# Fitting a nanobody to a hydrophobic patch among charges

How does a protein cover a greasy surface while satisfying the polar groups around it? This site, on a dinitrogenase iron-molybdenum cofactor biosynthesis domain-containing protein from Bacillota, sets leucine, isoleucine and valine beside charged side chains and exposed backbone. Burying hydrocarbon is generally favorable, but burying a polar group without a partner is costly.

The target sequence is: MRVAIPTKNNRIDPQYSRAAEFTIYEIEIELVKKKEVVPLGKTAIADFLTEQDINAVICGNIRSSARNILRAKRIELTYGVLGEVDDVMIRYLSGERLGDIDENAYWKAGREGE

The binder, a nanobody, starts as: EVQLVESGGGLVQPGRSLTLSCAASGFTVSSFLMGWYRQAPGKQRELVAAIIQEYITYADSVKGRFTISRDNAKNSIYLQMNSLRPEDTALYYCARHDLLGVRGTEVVWGQGTQVTVSS

The two are predicted to dock like this:
């Protein structure tokens, strides 16, 4: 599993669409196998995430149009998150509910279902 | 059988120190995300500190005062608690996190050790 966090100075970049780089964690079973900071360059973020084989994004503010793009690509999204990227990653791995994720809510935001 | 046994709690005065220990059996602590949690009366259980490999995080309320560590030879984790305050009073739990893929985590809990900070 590969998780990407838009990054500025080892913190979550508060604005997903303005990120210049991503921290990418490669996680297998119980361990972090690799951590990299990868610059975006001139690539559009959605194409970059596909090229990097990203399964999940943890970020700050993200517009609904960008959220829909990630959903269409079947990339898990946790948003409304701030802080140091390593702290956020550990809390994510611990099962702590971060930000505005609603995958398991009793009442769903309307994304499942057929 | 997987077990976690906490020890080292007690009654101490504000400003003093305690070291909590968590002895693990049935698994290797270095292969898992390990954490310390605490629960004060009437409050939800909260993360205090966690360690996986070289990555460590602390709750903001304990940064600079508490230190988590791991001793692989003793298959144990520790919590060094310095400059204790009355608000640190809680039942402290050792936890092992099992990463079950996307957003699926199981936790093995110890029974807890009580820390009471009172003048």
């Amino acid at each position: 599993m590969r998780v990407a966090i838009p990054t500025k100075n080892n913190r979550i970049d508060p604005q997903y669409s303005r990120a210049a780089e991503f921290t990418i964690y490669e996680i297998e079973i119980e361990l972090v196998k690799k951590k990299e900071v990868v610059p975006l360059g001139k690539t559009a973020i959605a194409d970059f995430l596909t090229e990097q084989d990203i399964n999940a994004v943890i970020c700050g503010n993200i517009r609904s149009s960008a959220r829909n793009i990630l959903r269409a690509k079947r990339i898990e999204l946790t948003y409304g998150v701030l802080g140091e990227v390593d702290d956020v990653m550990i809390r994510y791995l611990s099962g702590e509910r971060l930000g505005d994720i609603d995958e398991n809510a009793y009442w769903k935001a309307g994304r499942e279902g057929e | 059988e997987v077990q976690l046994v906490e020890s080292g709690g007690g009654l101490v005065q504000p400003g003093r120190s305690l070291t909590l220990s968590c002895a693990a059996s049935g698994f290797t602590v270095s292969s898992f995300l390990m954490g310390w949690y605490r629960q004060a009366p009437g409050k939800q259980r909260e993360l205090v500190a966690a360690i996986i490999q070289e990555y460590i995080t602390y709750a903001d309320s304990v940064k600079g005062r508490f230190t988590i560590s791991r001793d692989n030879a003793k298959n144990s984790i520790y919590l060094q608690m310095n400059s204790l305050r009355p608000e640190d009073t809680a039942l402290y739990y050792c936890a092992r996190h099992d990463l079950l893929g996307v957003r699926g985590t199981e936790v093995v809990w110890g029974q807890g050790t009580q820390v009471t900070v009172s003048s």

Nothing here is measured in a laboratory; structures and outcomes alike are computed. Numbering is sequential along each chain and follows no antibody scheme. Every substitution is in the binder, and each variant is compared with the parent sequence, the best design so far.

## L33F and Y55K

Does the L33F, Y55K variant lose affinity for the target? Yes, predicted affinity falls sharply. In the parent sequence, L33 in CDR1 rests against target L93 and S94, while Y55 in CDR2 covers target V32, D86 and I90. The variant has no reliable modelled position, so we cannot tell whether adding one ring or removing the other does the damage.

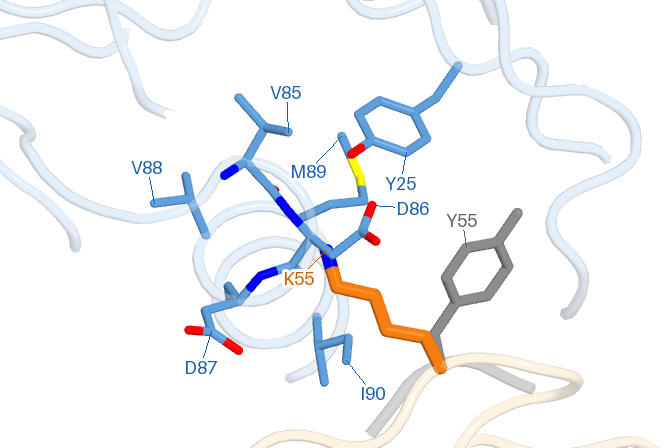
Y55K near target D86, D87 and I90, with the old side chain gray, the new one orange and target residues blue. Throughout, dashed lines are the polar contacts of just the one model drawn; a bond that most other predictions lack is treated as absent in the text.

## S31F, L33Y, Y55R and R103F

True or false: S31F, L33Y, Y55R and R103F change binding very little. False; predicted binding deteriorates greatly, and no dependable complex emerges. Binder S31 and R103 only graze the target beforehand, so suspicion falls again on a ring at 33 and a positive charge at 55.

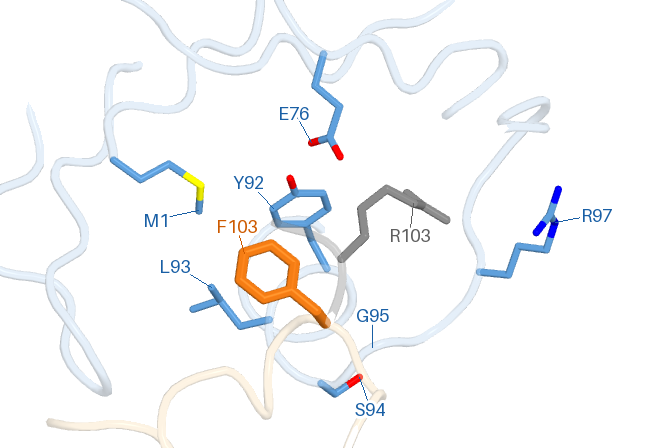
R103F near target M1, E76 and Y92.

## I52L and R103S

Do I52L and R103S confer improved recognition? Yes, modelled recognition improves, and both are carried forward. In CDR2, I52 merely brushes target E30, L31 and I90, whereas L52 settles against I90, perhaps because leucine branches farther from the backbone. In CDR3, position 103 trades faint contact with target Y92 and I101 for faint contact with E76. Binder T105 gains a hydrogen bond to the target L93 backbone, although binder K63 loses its salt bridge to target D87.

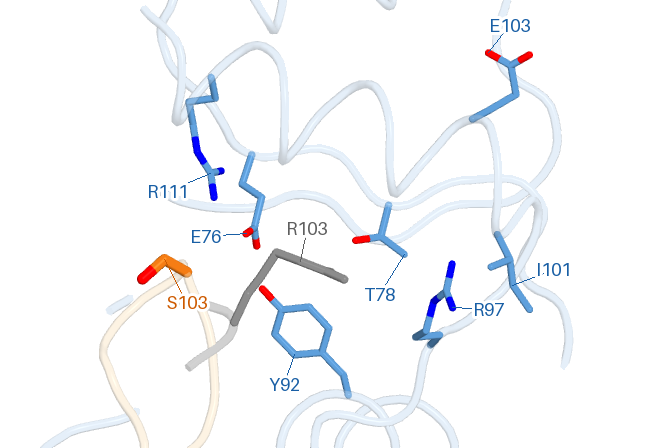
R103S near target E76, Y92 and I101.

## F32N and T57H

Does the F32N, T57H variant lose affinity? Yes, computed affinity drops. The F32 ring lies against target E30, which the smaller asparagine hardly reaches. H57 keeps threonine's hydrogen bond to target D87 and its packing with D87 and I90, and adds contact with R91. However, binder Y58 and T105 lose their hydrogen bonds to target R91 and L93, which may outweigh that addition.

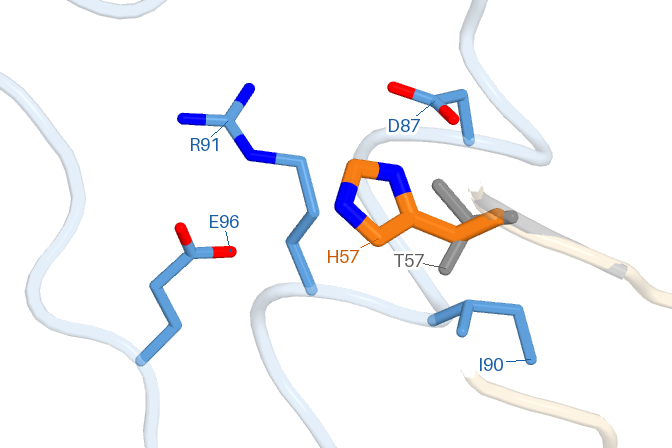
T57H beside target D87, I90 and R91.

## F32Y, L52I, L99P and S103R

True or false: F32Y, L52I, L99P and S103R leave binding much the same. False; modelled binding weakens. Y32 loses hold of target E30, I52 shifts from target I90 to L31, and R103 meets target Y92. In CDR3, P99 gives up leucine's contact with target L93 and its backbone hydrogen bond to E30. Proline lacks an amide hydrogen and constrains the loop, making it a plausible contributor.

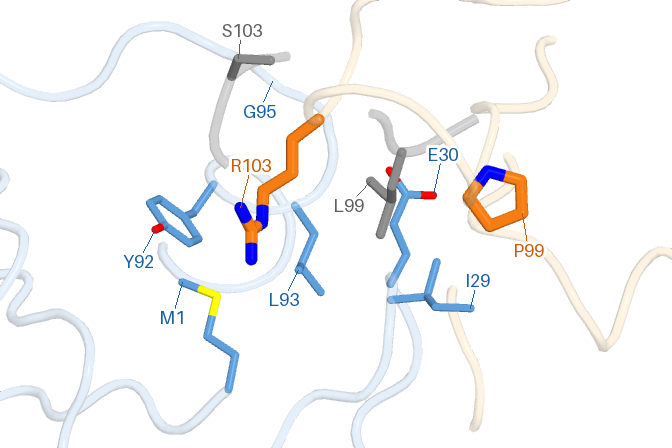
L99P and S103R near target E30, Y92 and L93.

## A50V and Y58M

Do A50V and Y58M improve recognition? No, predicted recognition is far worse, with no trustworthy binding arrangement. In the parent sequence, A50 just reaches target I90, and the Y58 backbone hydrogen-bonds to target R91. Valine may crowd a tight space. Methionine offers the same backbone, so the contacts would not explain any harm from that substitution.

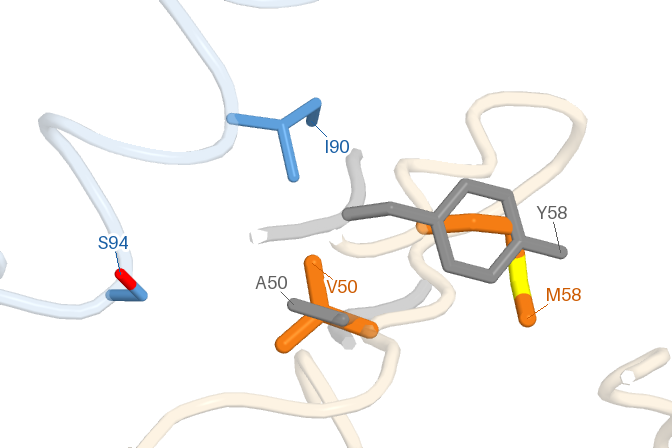
Y58M and A50V with target I90 and S94.

## F32Y and V102P

Does the F32Y, V102P variant lose affinity? No, it gains predicted affinity and becomes the parent sequence. Y32 lies against target E30 as phenylalanine does, while P102 gives up valine's contact with target M1. These contacts do not explain the gain, though proline might usefully stiffen CDR3. Notice that F32Y now appears in both a loss and a gain, so its own effect remains unknown.

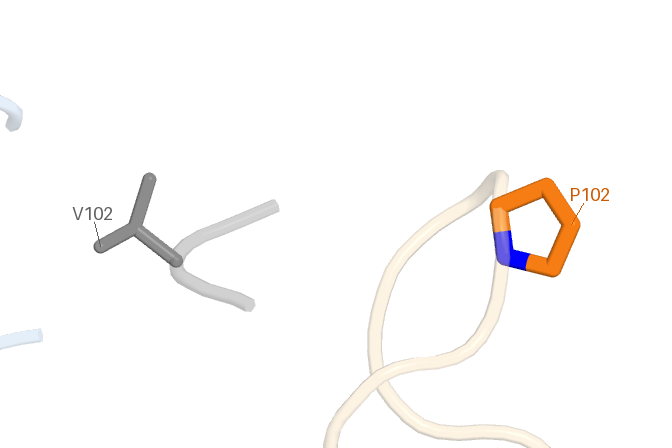
V102P, with no target residue near enough to be drawn.

## I56P and Y58E

True or false: I56P and Y58E make little difference to binding. False; computed binding deteriorates severely, and the binder's placement becomes uncertain. Beforehand, I56 skims target D87, and the Y58 backbone bonds to target R91. Proline may distort this stretch of CDR2, and glutamate removes a ring that may support it.

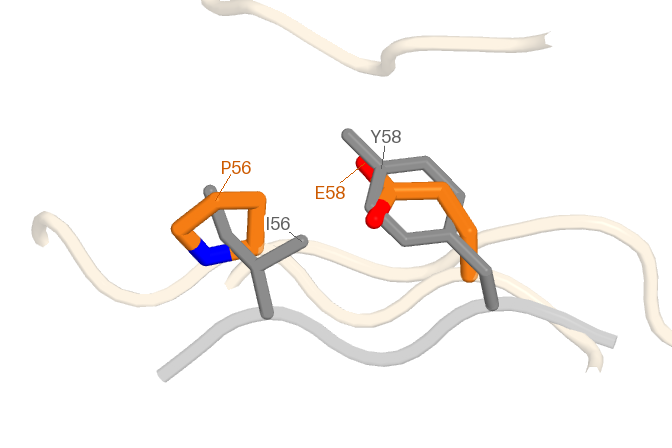
Y58E and I56P, with no target residue close enough to appear.

## L33H and H97N

Do L33H and H97N confer better recognition? No, modelled recognition worsens greatly, leaving no convincing complex. In the parent sequence, L33 and H97 cover neighboring target residues, L93 and S94. A polar ring at 33 and a smaller side chain at 97 may fit this end of the target helix poorly.

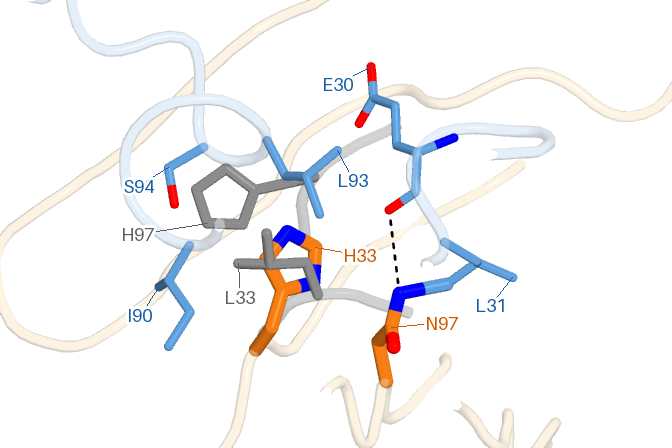
L33H and H97N near target I90, L93 and S94.

## Q53W

Does Q53W cost affinity? Yes, the predicted loss is large, and here a single substitution is responsible. Q53 in CDR2 lies along target L31 and V32 and hydrogen-bonds to the V32 backbone. The tryptophan variant cannot be placed reliably, suggesting that a bulky ring cannot reproduce the fit of a slender, flexible amide.

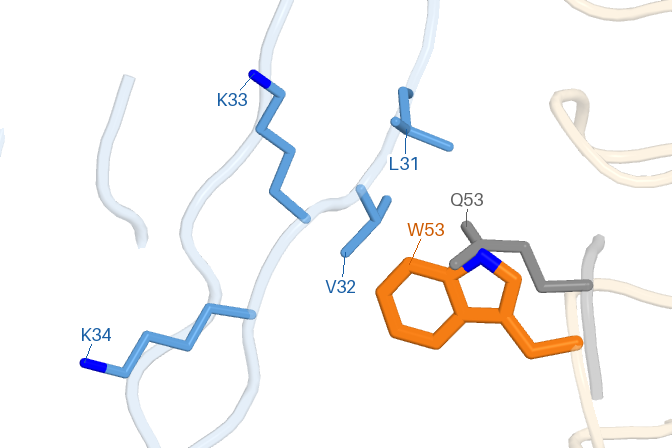
Q53W beside target L31, V32 and K33.

## L52I, D98S, L100Y and G104A

True or false: L52I, D98S, L100Y and G104A hardly alter binding. False; expected binding is far weaker. I52 loosens the contact with target I90, Y100 loses leucine's contact with target I29, and position 104 still has no stable partner. Binder L33 gains contact with target S94, but binder T105 loses its hydrogen bond to target L93. D98S removes a negative charge near target E30, yet any relief from repulsion is apparently outweighed.

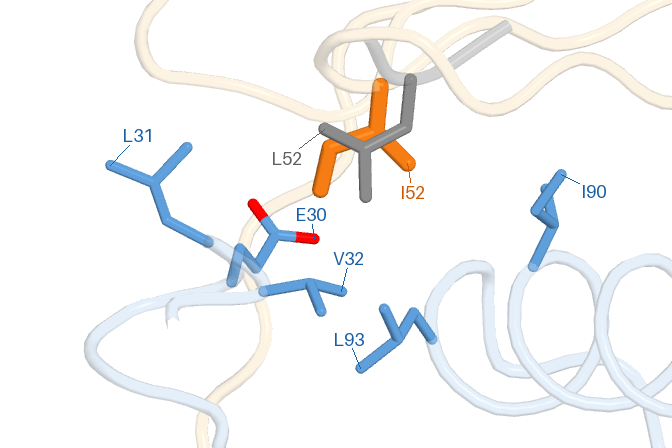
L52I among target E30, L31, I90 and L93.

## L99F

Does L99F confer improved recognition? Yes, predicted recognition improves, and the substitution is kept. Leucine contacts target E30 and L93, whereas phenylalanine reaches M1, I27, Y92 and L93. The larger ring probably fills this hydrophobic patch more completely. Other binder residues also engage: L33 with target S94, P102 with target E76, and T105 through a hydrogen bond to the target G95 backbone.

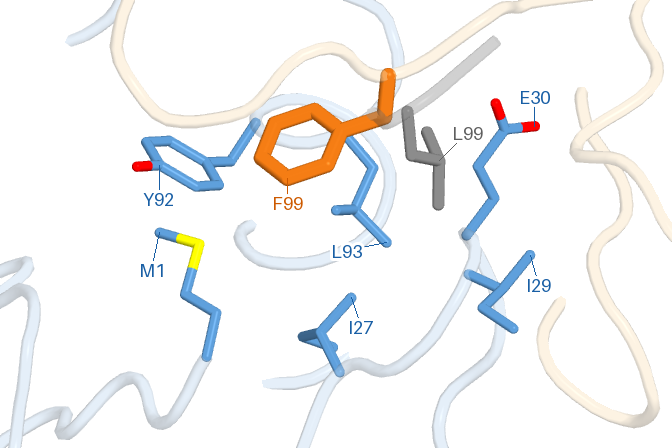
L99F among target M1, I27, Y92 and L93.

## A50F, H97Q, F99D and P102Y

Does the A50F, H97Q, F99D, P102Y variant lose affinity? Yes, computed affinity falls steeply, and no credible arrangement remains. Replacing F99 with a carboxylate in hydrophobic surroundings is probably costly. Still, the other substitutions could disturb A50 near target I90, H97 against target S94, or P102 against target M1 and E76.

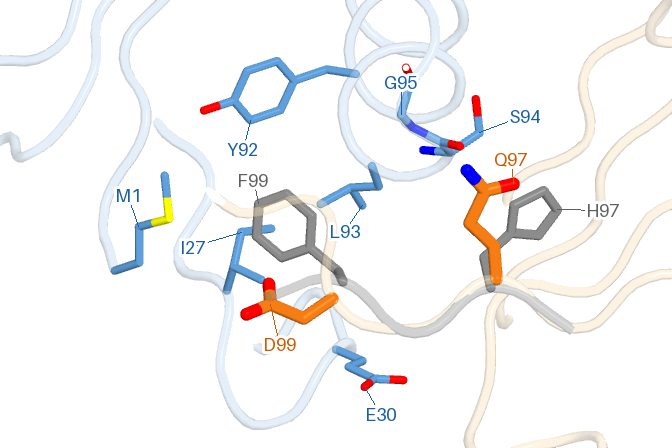
F99D and H97Q near target M1, Y92, L93 and S94.

## Q53N and P102F

True or false: Q53N and P102F change binding very little. False; modelled binding deteriorates sharply. N53 retains the hydrogen bond to the target V32 backbone but loses glutamine's packing against L31 and V32. F102 keeps proline's contacts with target M1 and E76 and adds N55. The shorter amide is thus the more visible suspect, although losing proline could also matter.

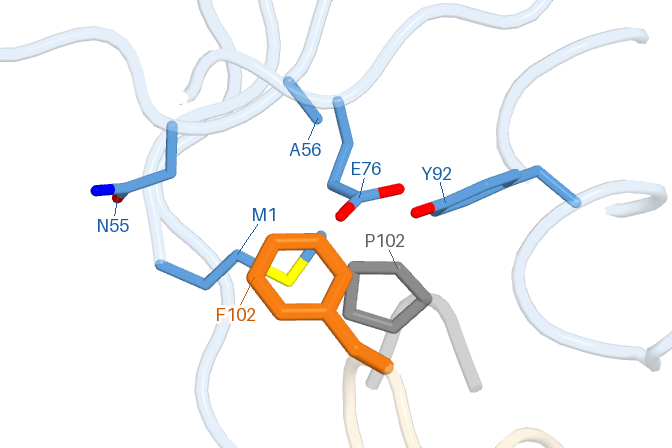
P102F near target M1, N55 and E76.

## S31D, L33N, L100R and G104Q

Do S31D, L33N, L100R and G104Q improve recognition? Yes, computed recognition improves, and all four enter the parent sequence. N33 replaces leucine's packing against target I90, L93 and S94 with hydrogen bonds to S94 and the I90 backbone. R100 forms a salt bridge with target E30, where L100 has no lasting contact. D31 only grazes the target, as serine does, and position 104 stays free.

Binder A50 also gains packing against target I90, binder T57 bonds to target R91, and binder Y55 exchanges target I90 for K35. The new polar pairings plausibly drive the gain, but none is tested alone.

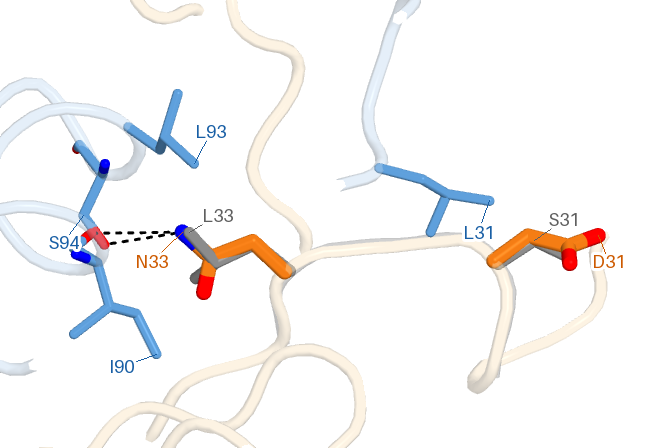
L33N and S31D near target L31, I90 and S94.

## S30T and Y32R

Does the S30T, Y32R variant lose affinity? Yes, predicted affinity declines. R32 replaces ring packing with a salt bridge to target E30, and T30 loses serine's faint touch on target L31. Binder Y55 returns from target K35 to I90, while binder N33 loses its bond to the I90 backbone. A new salt bridge may add little when binder R100 already pairs with that glutamate.

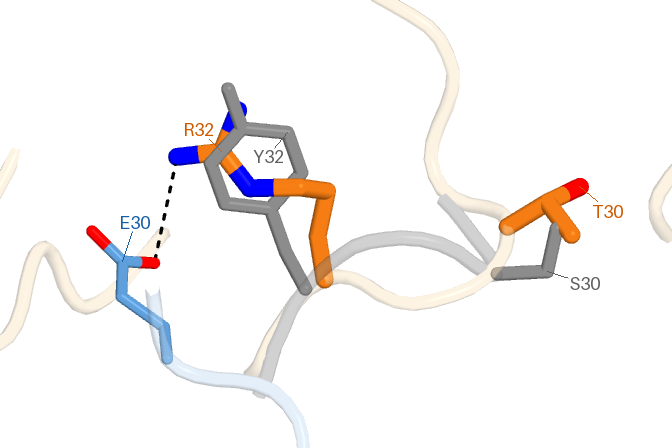
Y32R and S30T with target E30.

## What this target asks of a binder

The best design overall carries S31D, F32Y, L33N, I52L, L99F, L100R, V102P, R103S and G104Q. It is predicted to bind far better than the starting nanobody, with a confidently modelled interface.

Its sequence is: EVQLVESGGGLVQPGRSLTLSCAASGFTVSDYNMGWYRQAPGKQRELVAAILQEYITYADSVKGRFTISRDNAKNSIYLQMNSLRPEDTALYYCARHDFRGPSQTEVVWGQGTQVTVSS

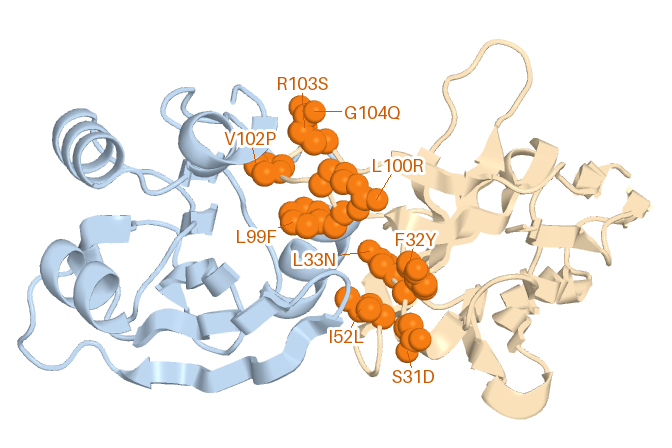
The final complex, with the target pale blue, the binder pale orange and side chains that differ from the start as orange spheres.

The predictions favor hydrophobic side chains of a particular shape: phenylalanine at binder 99 against target M1, Y92 and L93 and, less certainly, leucine at 52 beside a small alanine at 50 against target I90. Only L99F is an isolated gain.

Around these, they favor well-placed polar groups. Binder Q53 combines packing with a bond to the target V32 backbone, N33 bonds to target I90 and S94, T57 to target D87 and R91, and T105 to the target L93 and G95 backbone. Target E30 takes a ring from binder 32 and a positive charge from binder 100. The favored binder also keeps Y55, Y58, H97 and P102.

The predictions argue directly against tryptophan at binder 53. Combined substitutions also cast doubt on shortening that glutamine, rings at 33, positive charges at 55, extra bulk at 50, losing the ring at 32 or 58, proline at 56 or 99, and aspartate at 99.